# Editing a minibinder against a Cupin 2 conserved barrel domain-containing protein

Target sequence: MQGGWFVGDFQPTAFKTKKFEVGYKIHKKGELWPKHYHRKAIEINCLVKGKMRLNQTTLKEGDIFVIEPGEAARPKFLEECCLIVIKVPSRPKDKYAVV

Starting binder: SLSKEFKEIFKKIAKDFKKNIKVESKVVEEFLKMLAPFIENLDEDESKKELVKSIIKILKAFKEVLKS

The two are predicted to dock like this:
């Protein structure tokens, strides 16, 4: 498992597929992630634990949220968070920084 | 056999979750149990749109497990 990713078009993987990728992510309270976007992938998230803000929206445990292709995302973790992240399709170099 | 291999890998992931973030391991295991049959029945001809709908459906079902 690399970077929390365990299904997708990469090695090592639990199941190799180009159709989607699945990961789980653990983020510390206040952990900074750069503002970013995906050109082709839809990112589907489930906030399993914690509280976070995505851009201007506050999200809580159980919330499911989608980041569309081309939509800029800047997450802010208000508590320690655990997320299930699914990207469709699986494309390892599809994340781009927003400057 | 795919199901068995998935279960072993997903057990390790669930253990890592419990160790690292104090999330109930049963909760993580329930999500992985929902994901395994979806992967086993994956239609390679399914459109991106239909795939996303299926994924959201799985996550909504998982959200209900979180509430219980």
């Amino acid at each position: 498992m690399q970077g929390g990713w365990f299904v997708g078009d990469f090695q090592p993987t639990a199941f190799k597929t180009k159709k989607f990728e699945v990961g789980y992510k653990i983020h510390k309270k206040g952990e900074l992630w750069p503002k970013h976007y995906h050109r082709k992938a839809i990112e589907i998230n489930c906030l399993v634990k914690g509280k976070m803000r995505l851009n201007q929206t506050t999200l809580k445990e159980g919330d499911i949220f989608v980041i569309e292709p081309g939509e800029a995302a800047r997450p802010k973790f208000l508590e320690e968070c655990c997320l299930i992240v699914i990207k469709v399709p699986s494309r390892p170099k599809d994340k781009y920084a927003v400057v | 056999s795919l199901s068995k291999e998935f279960k072993e890998i997903f057990k390790k992931i669930a253990k890592d979750f419990k160790k690292n973030i104090k999330v109930e391991s049963k909760v993580v295991e329930e999500f992985l149990k929902m994901l395994a049959p979806f992967i086993e029945n994956l239609d390679e001809d399914e459109s991106k749109k239909e795939l996303v709908k299926s994924i959201i459906k799985i996550l909504k079902a998982f959200k209900e497990v979180l509430k219980s």

No binding was measured: every structure and outcome here was computed.

## Ile13Val and Ile21Phe

In silico, the Ile13Val/Ile21Phe variant's affinity improved over the starting design. In a binder loop, Phe21 kept isoleucine's contacts with target Ile26 and Cys82 and added Tyr24, plausibly through its larger ring. Val13, in the first helix, left that tyrosine but stayed against target Phe6. Binder Asn20 gained a hydrogen bond to target Tyr24, and binder Lys63 a salt bridge to target Asp63. This variant became the parent sequence.

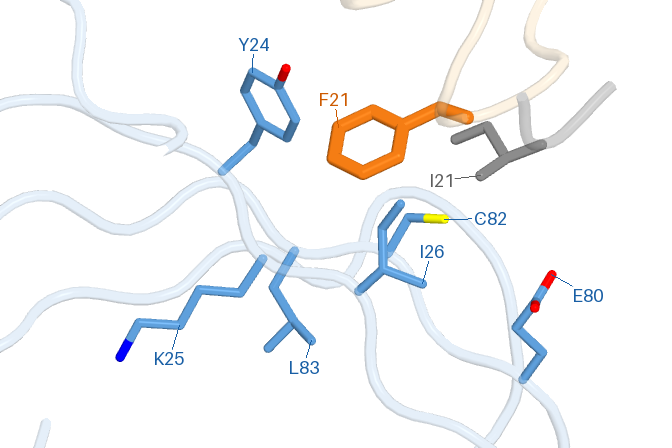
Ile21Phe near target Tyr24, Ile26 and Cys82, with the old side chain gray, the new one orange and target residues blue. Each close-up shows one of several predicted models, with close polar atoms joined by dashes; a bond that most other predictions lack is treated as absent in the text.

## Val13Ile and Glu46Asp

The Val13Ile/Glu46Asp variant was predicted to bind far less tightly than the parent sequence, and could not be placed reliably. Val13 had touched target Phe6, while Glu46, in a loop, had made a backbone hydrogen bond to target Lys19. Since the starting binder accommodated Ile13, we might suspect Asp46.

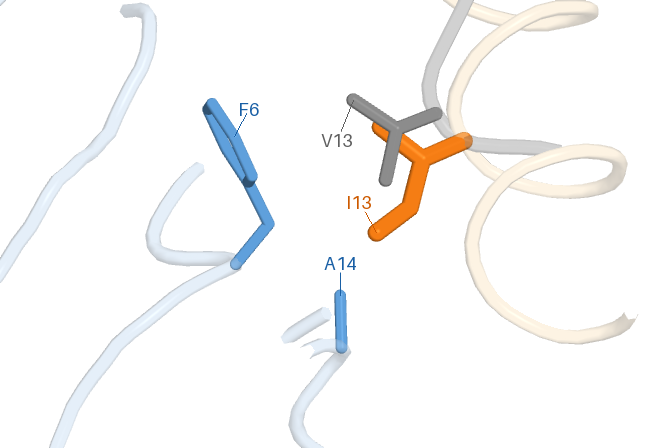
Val13Ile beside target Phe6 and Ala14.

## Val23Thr, Leu35Gln and Lys63Arg

Introduced together, Val23Thr, Leu35Gln and Lys63Arg greatly impaired modelled binding. In the second helix, Leu35 had rested against target Val22, whereas polar Gln35 only grazed target Phe20. Thr23 lost a faint contact with target Val48, and Arg63 lacked the salt bridge. The binder shifted, perhaps because hydrophobic contacts had been weakened.

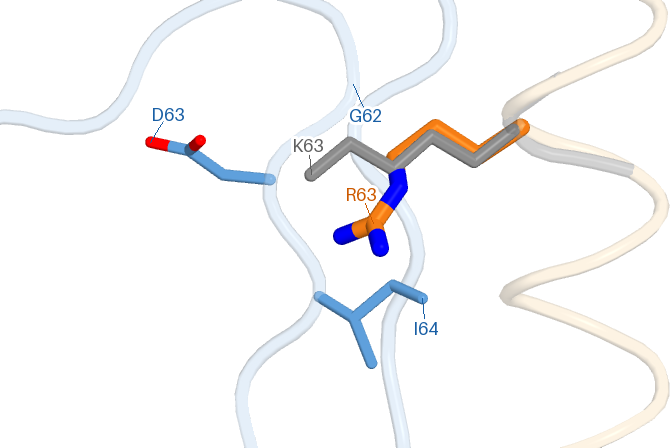
Lys63Arg beside target Gly62, Asp63 and Ile64.

## Phe21Asp, Glu44Asp and Lys48Glu

Engineered into the parent sequence, Phe21Asp, Glu44Asp and Lys48Glu loosened predicted binding. Asp21 gave up target Tyr24, Ile26 and Cys82, a patch probably ill suited to a small, charged group. Asp44 kept a backbone hydrogen bond to target Lys19, while Glu48, in the third helix, held target Val88 but lost Ile42.

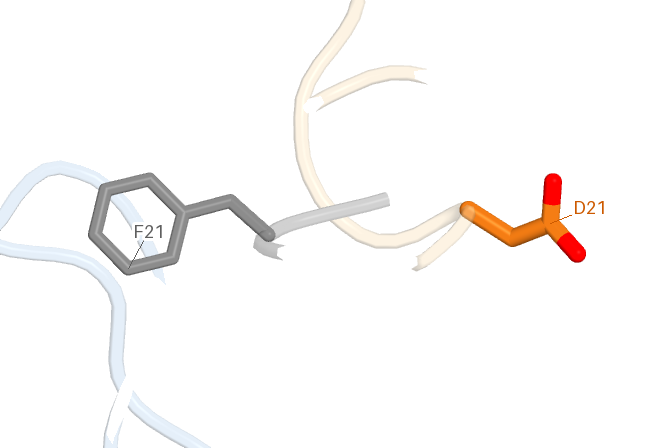
Phe21Asp, with the old binder laid onto the new pose and no target residue near enough to draw.

## Phe10Leu and Leu66Trp

Per the model, Phe10Leu with Leu66Trp probably impaired recognition of the target. The smaller Leu10 scarcely reached target Ala14, where phenylalanine had sat. Near the binder's end, Trp66 met target Val48 as leucine had, its bulk bringing no new partner. Binder Asn20 and Phe21 both lost target Tyr24.

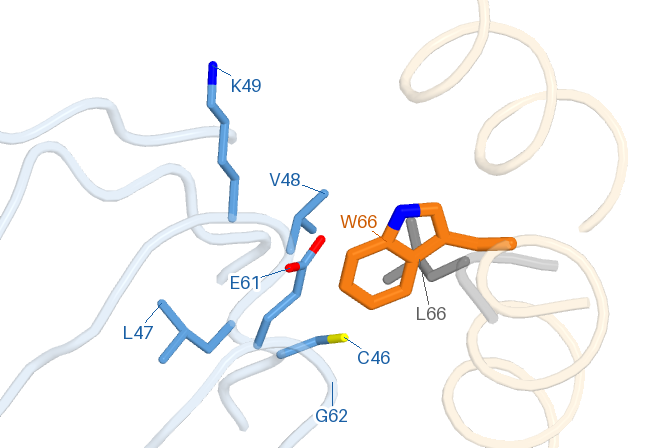
Leu66Trp near target Val48, Glu61 and Gly62.

## Leu35His and Leu51Met

Binding was computed for Leu35His with Leu51Met, which hurt it badly and left the placement uncertain. The leucines had covered target Val22 and target Lys19, Phe20 and Val88, respectively. Polar histidine may have suited the first spot poorly, or flexible methionine the second.

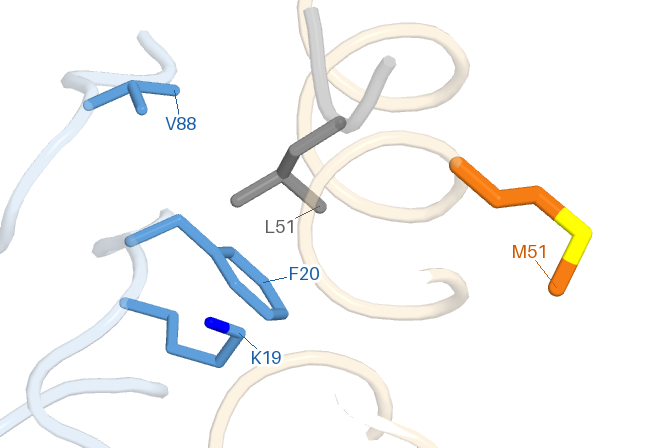
Leu51Met, laid onto the parent's pose, near target Lys19, Phe20 and Val88.

## Asn20His, Phe38Leu and Lys60Arg

In silico, the Asn20His/Phe38Leu/Lys60Arg variant's affinity was on par with the parent sequence. Leu38 still met target Phe20, and Arg60 target Ile64. His20 lost hold of target Tyr24, and the salt bridge to target Asp63 disappeared, suggesting that neither contact was essential. The edits were not kept.

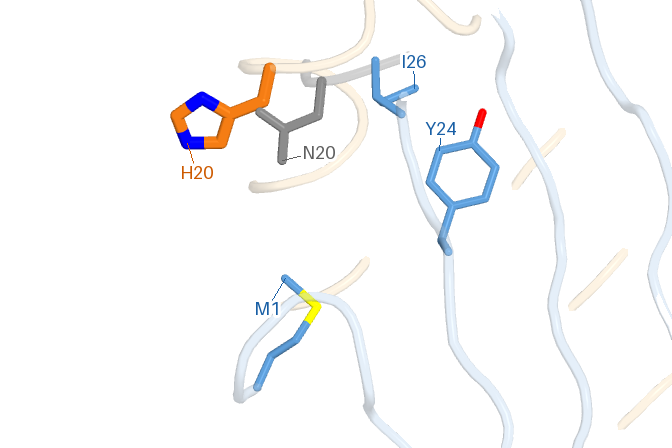
Asn20His near target Tyr24 and Ile26.

## Val23Pro and Glu44Asn

The Val23Pro/Glu44Asn variant was expected to bind far less tightly, and no dependable complex emerged. Val23 had brushed target Val48, and Glu44's backbone had bonded to target Lys19. Both sat in loops, which proline's rigidity or the lost charge may have disturbed.

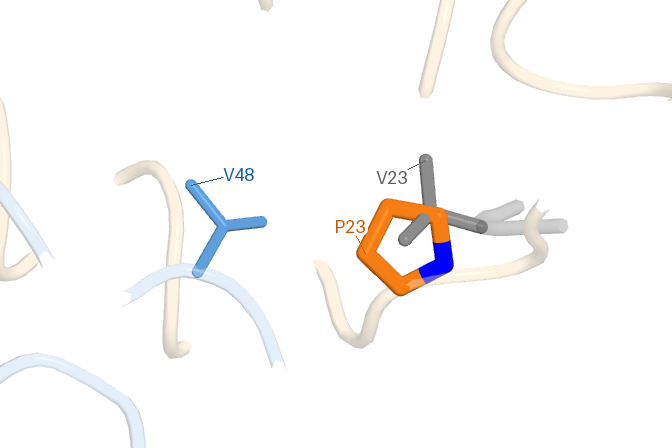
Val23Pro, laid onto the parent's pose, beside target Val48.

## Leu42Ile, Glu44Asp and Glu46Asp

When introduced into this binder, Leu42Ile, Glu44Asp and Glu46Asp severely impaired predicted binding, leaving its position unresolved. All lay in the loop meeting target Lys19, with Leu42 also against target Phe20. Asp44 had kept its bond earlier, so the branching of Ile42 or the shorter Asp46 seemed likelier causes.

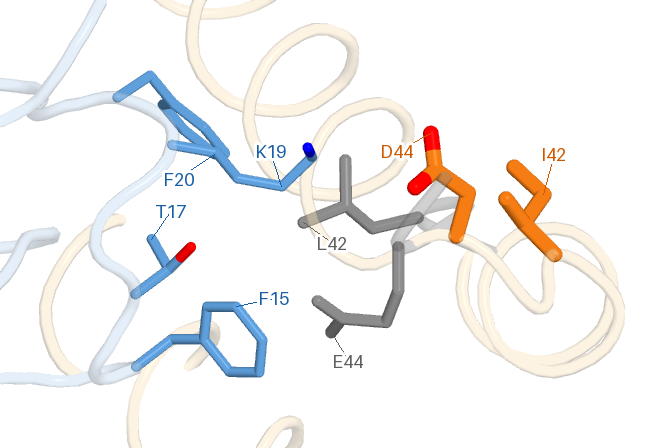
Leu42Ile and Glu44Asp, laid onto the parent's pose, near target Phe15, Lys19 and Phe20.

## Leu35Ile and Leu59Ser

Engineered into the parent sequence, Leu35Ile and Leu59Ser greatly loosened modelled binding. From the third helix, Leu59 had spanned target Cys46, Ile64 and Ile86; serine reached only Ile64. The binder shifted, and Ile35 traded target Val22 for Ile86. A small, polar residue probably left these hydrophobic strands poorly covered.

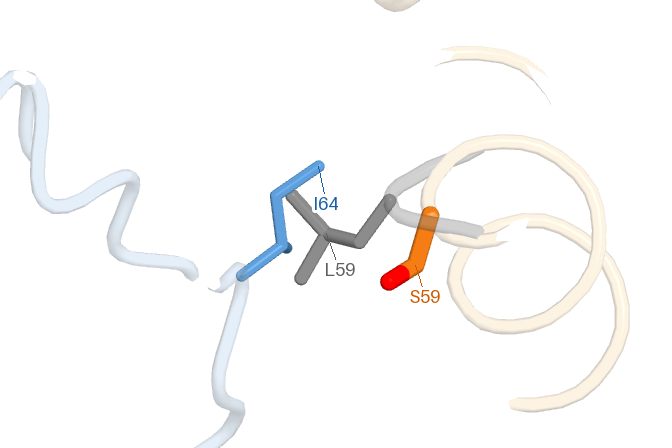
Leu59Ser beside target Ile64, with the old binder laid onto the new pose.

## Glu46Met, Val52Ile and Leu66Val

Per the model, Glu46Met, Val52Ile and Leu66Val together probably impaired recognition. Ile52 added target Ile42 to its existing partners, Ile44 and Val88. However, Met46 lost the backbone bond to target Lys19, and the shorter Val66 only skimmed target Val48, losses that may have outweighed the gain.

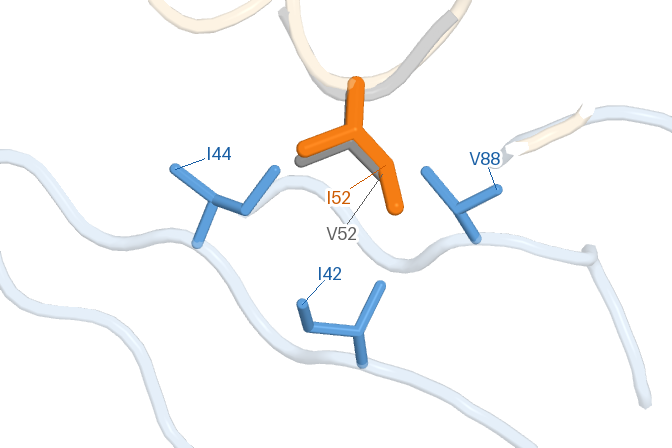
Val52Ile among target Ile42, Ile44 and Val88.

## Val52Leu and Leu66Asn

Binding was computed for Val52Leu with Leu66Asn, which hurt it severely and yielded no trustworthy arrangement. Leucine may have fitted valine's place against target Ile44 and Val88 poorly, while asparagine offered a polar group where Leu66 had covered target Val48.

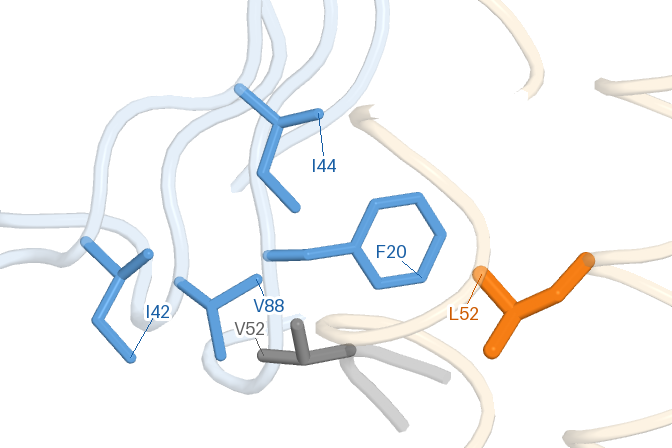
Val52Leu, laid onto the parent's pose, near target Ile42, Ile44 and Val88.

## Val27Leu and Leu66Ile

In silico, the Val27Leu/Leu66Ile variant's affinity improved over the parent sequence. Leu27, in the second helix, just reached target Val48, where valine had made no stable contact. Ile66 kept Val48 and added target Glu61 and Gly62, suggesting that shape mattered here as well as hydrophobicity. Binder Lys22 also gained target Ile26, and binder Val23 gained target Lys49 and Cys82. Both edits were carried forward.

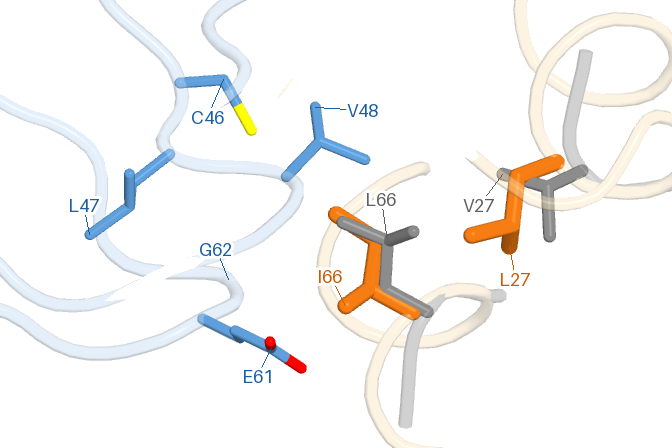
Leu66Ile and Val27Leu near target Val48, Glu61 and Gly62.

## Asn20Lys and Asp43Ser

The Asn20Lys/Asp43Ser variant was predicted to bind less tightly than the new parent sequence. Asn20 had lain against target Tyr24, but lysine only brushed target Ile26. Ser43, like aspartate, grazed target Lys19. Binder Phe21 lost target Val48 and Leu83, so the cost may have spread from its neighbor.

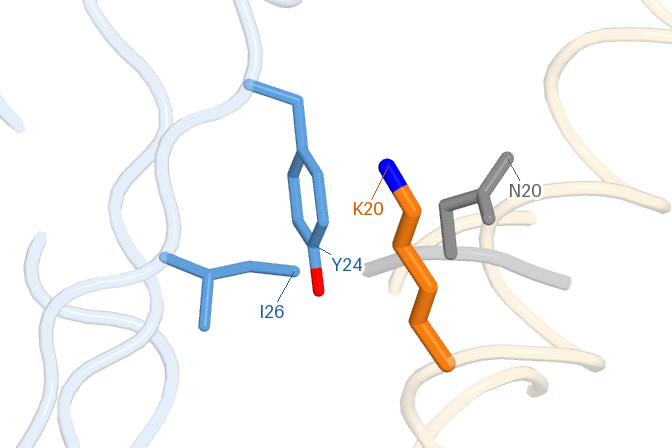
Asn20Lys near target Tyr24 and Ile26.

## Ile39Gly and Phe62Tyr

Introduced together, Ile39Gly and Phe62Tyr greatly impaired modelled binding and made the placement doubtful. Glycine removed a side chain that had met target Val7 and Phe15, and may have destabilized the second helix. Tyrosine added a hydroxyl where Phe62 had faced hydrophobic target Val48 and Ile84.

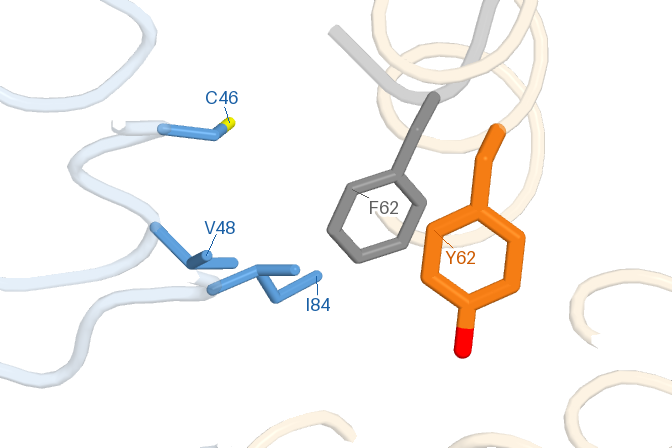
Phe62Tyr near target Cys46, Val48 and Ile84.

## Phe17Met, Asn20His and Glu29Asp

Engineered into the parent sequence, Phe17Met, Asn20His and Glu29Asp tightened predicted binding. Met17, in the first helix, kept target Phe6 and Tyr24 but lost Ile84, as did binder Phe62. His20 this time lay against target Tyr24, as asparagine had, and position 29 stayed clear of the target. The contacts did not explain the gain. All three edits were kept.

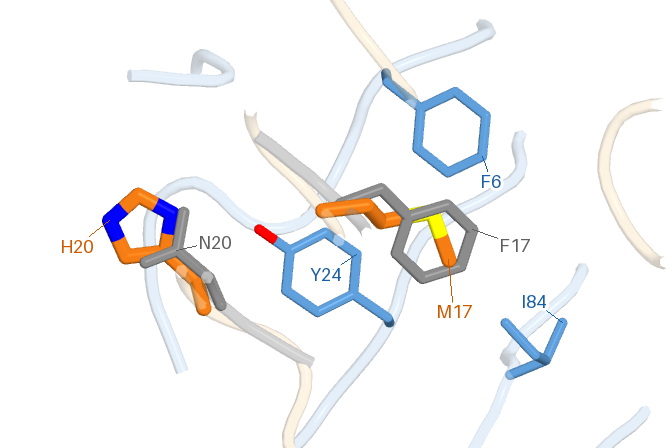
Phe17Met and Asn20His near target Phe6, Tyr24 and Ile84.

## Met17Gln and Phe62His

Per the model, Met17Gln with Phe62His probably impaired recognition severely, and the complex could not be modelled with confidence. Met17 had touched target Phe6 and Tyr24, and Phe62 target Val48. Both replacements kept roughly the same size, which pointed to their polarity as the problem.

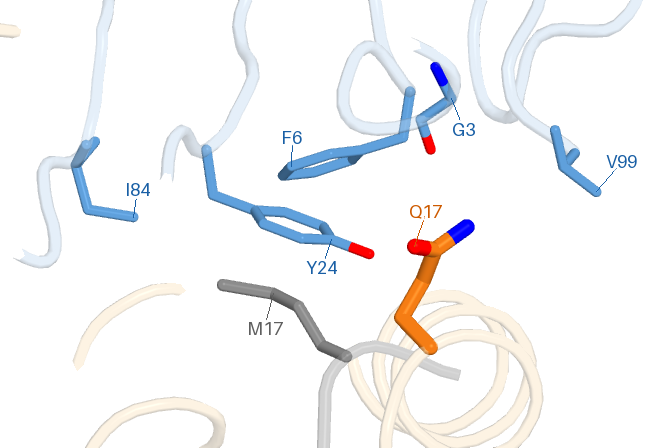
Met17Gln, laid onto the parent's pose, near target Phe6, Tyr24 and Ile84.

## What the target wants from a binder

The best design carried Ile13Val, Phe17Met, Asn20His, Ile21Phe, Val27Leu, Glu29Asp and Leu66Ile. It was predicted to bind far better than the start, with a confidently modelled interface.

Final binder: SLSKEFKEIFKKVAKDMKKHFKVESKLVDEFLKMLAPFIENLDEDESKKELVKSIIKILKAFKEVIKS

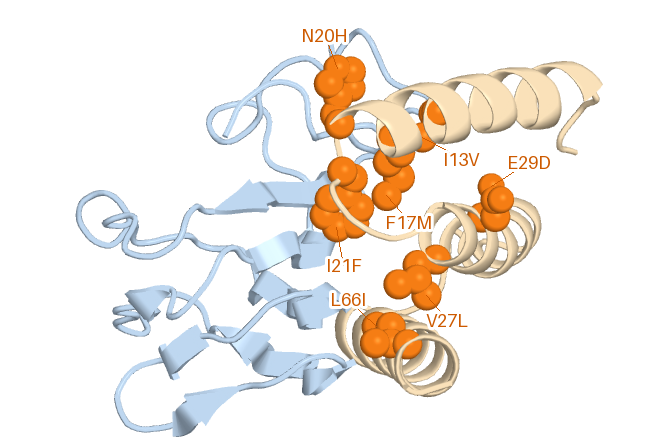
The final complex, with the target pale blue, the binder pale orange and the changed side chains as orange spheres.

Because edits always came in groups, preferences at single positions remained inferences. The predictions favored a broad hydrophobic interface. Binder position 21 suited an aromatic ring across target Tyr24, Ile26 and Cys82, and position 17 a nonpolar side chain against target Phe6 and Tyr24. Binder Leu35, Ile39, Leu42 and Leu51 covered the region around target Phe15, Phe20 and Val22. Binder Val52 and Leu59 matched target Ile44, Ile64, Ile86 and Val88, while binder Phe62 and Ile66 suited target Val48.

The predictions also favored retaining binder Glu44 and Glu46, with their backbone bonds to target Lys19. They argued against polar residues at binder positions 17, 21, 35, 59, 62 and 66, against proline at 23 or glycine at 39, and against assuming that one hydrophobic shape could stand in for another.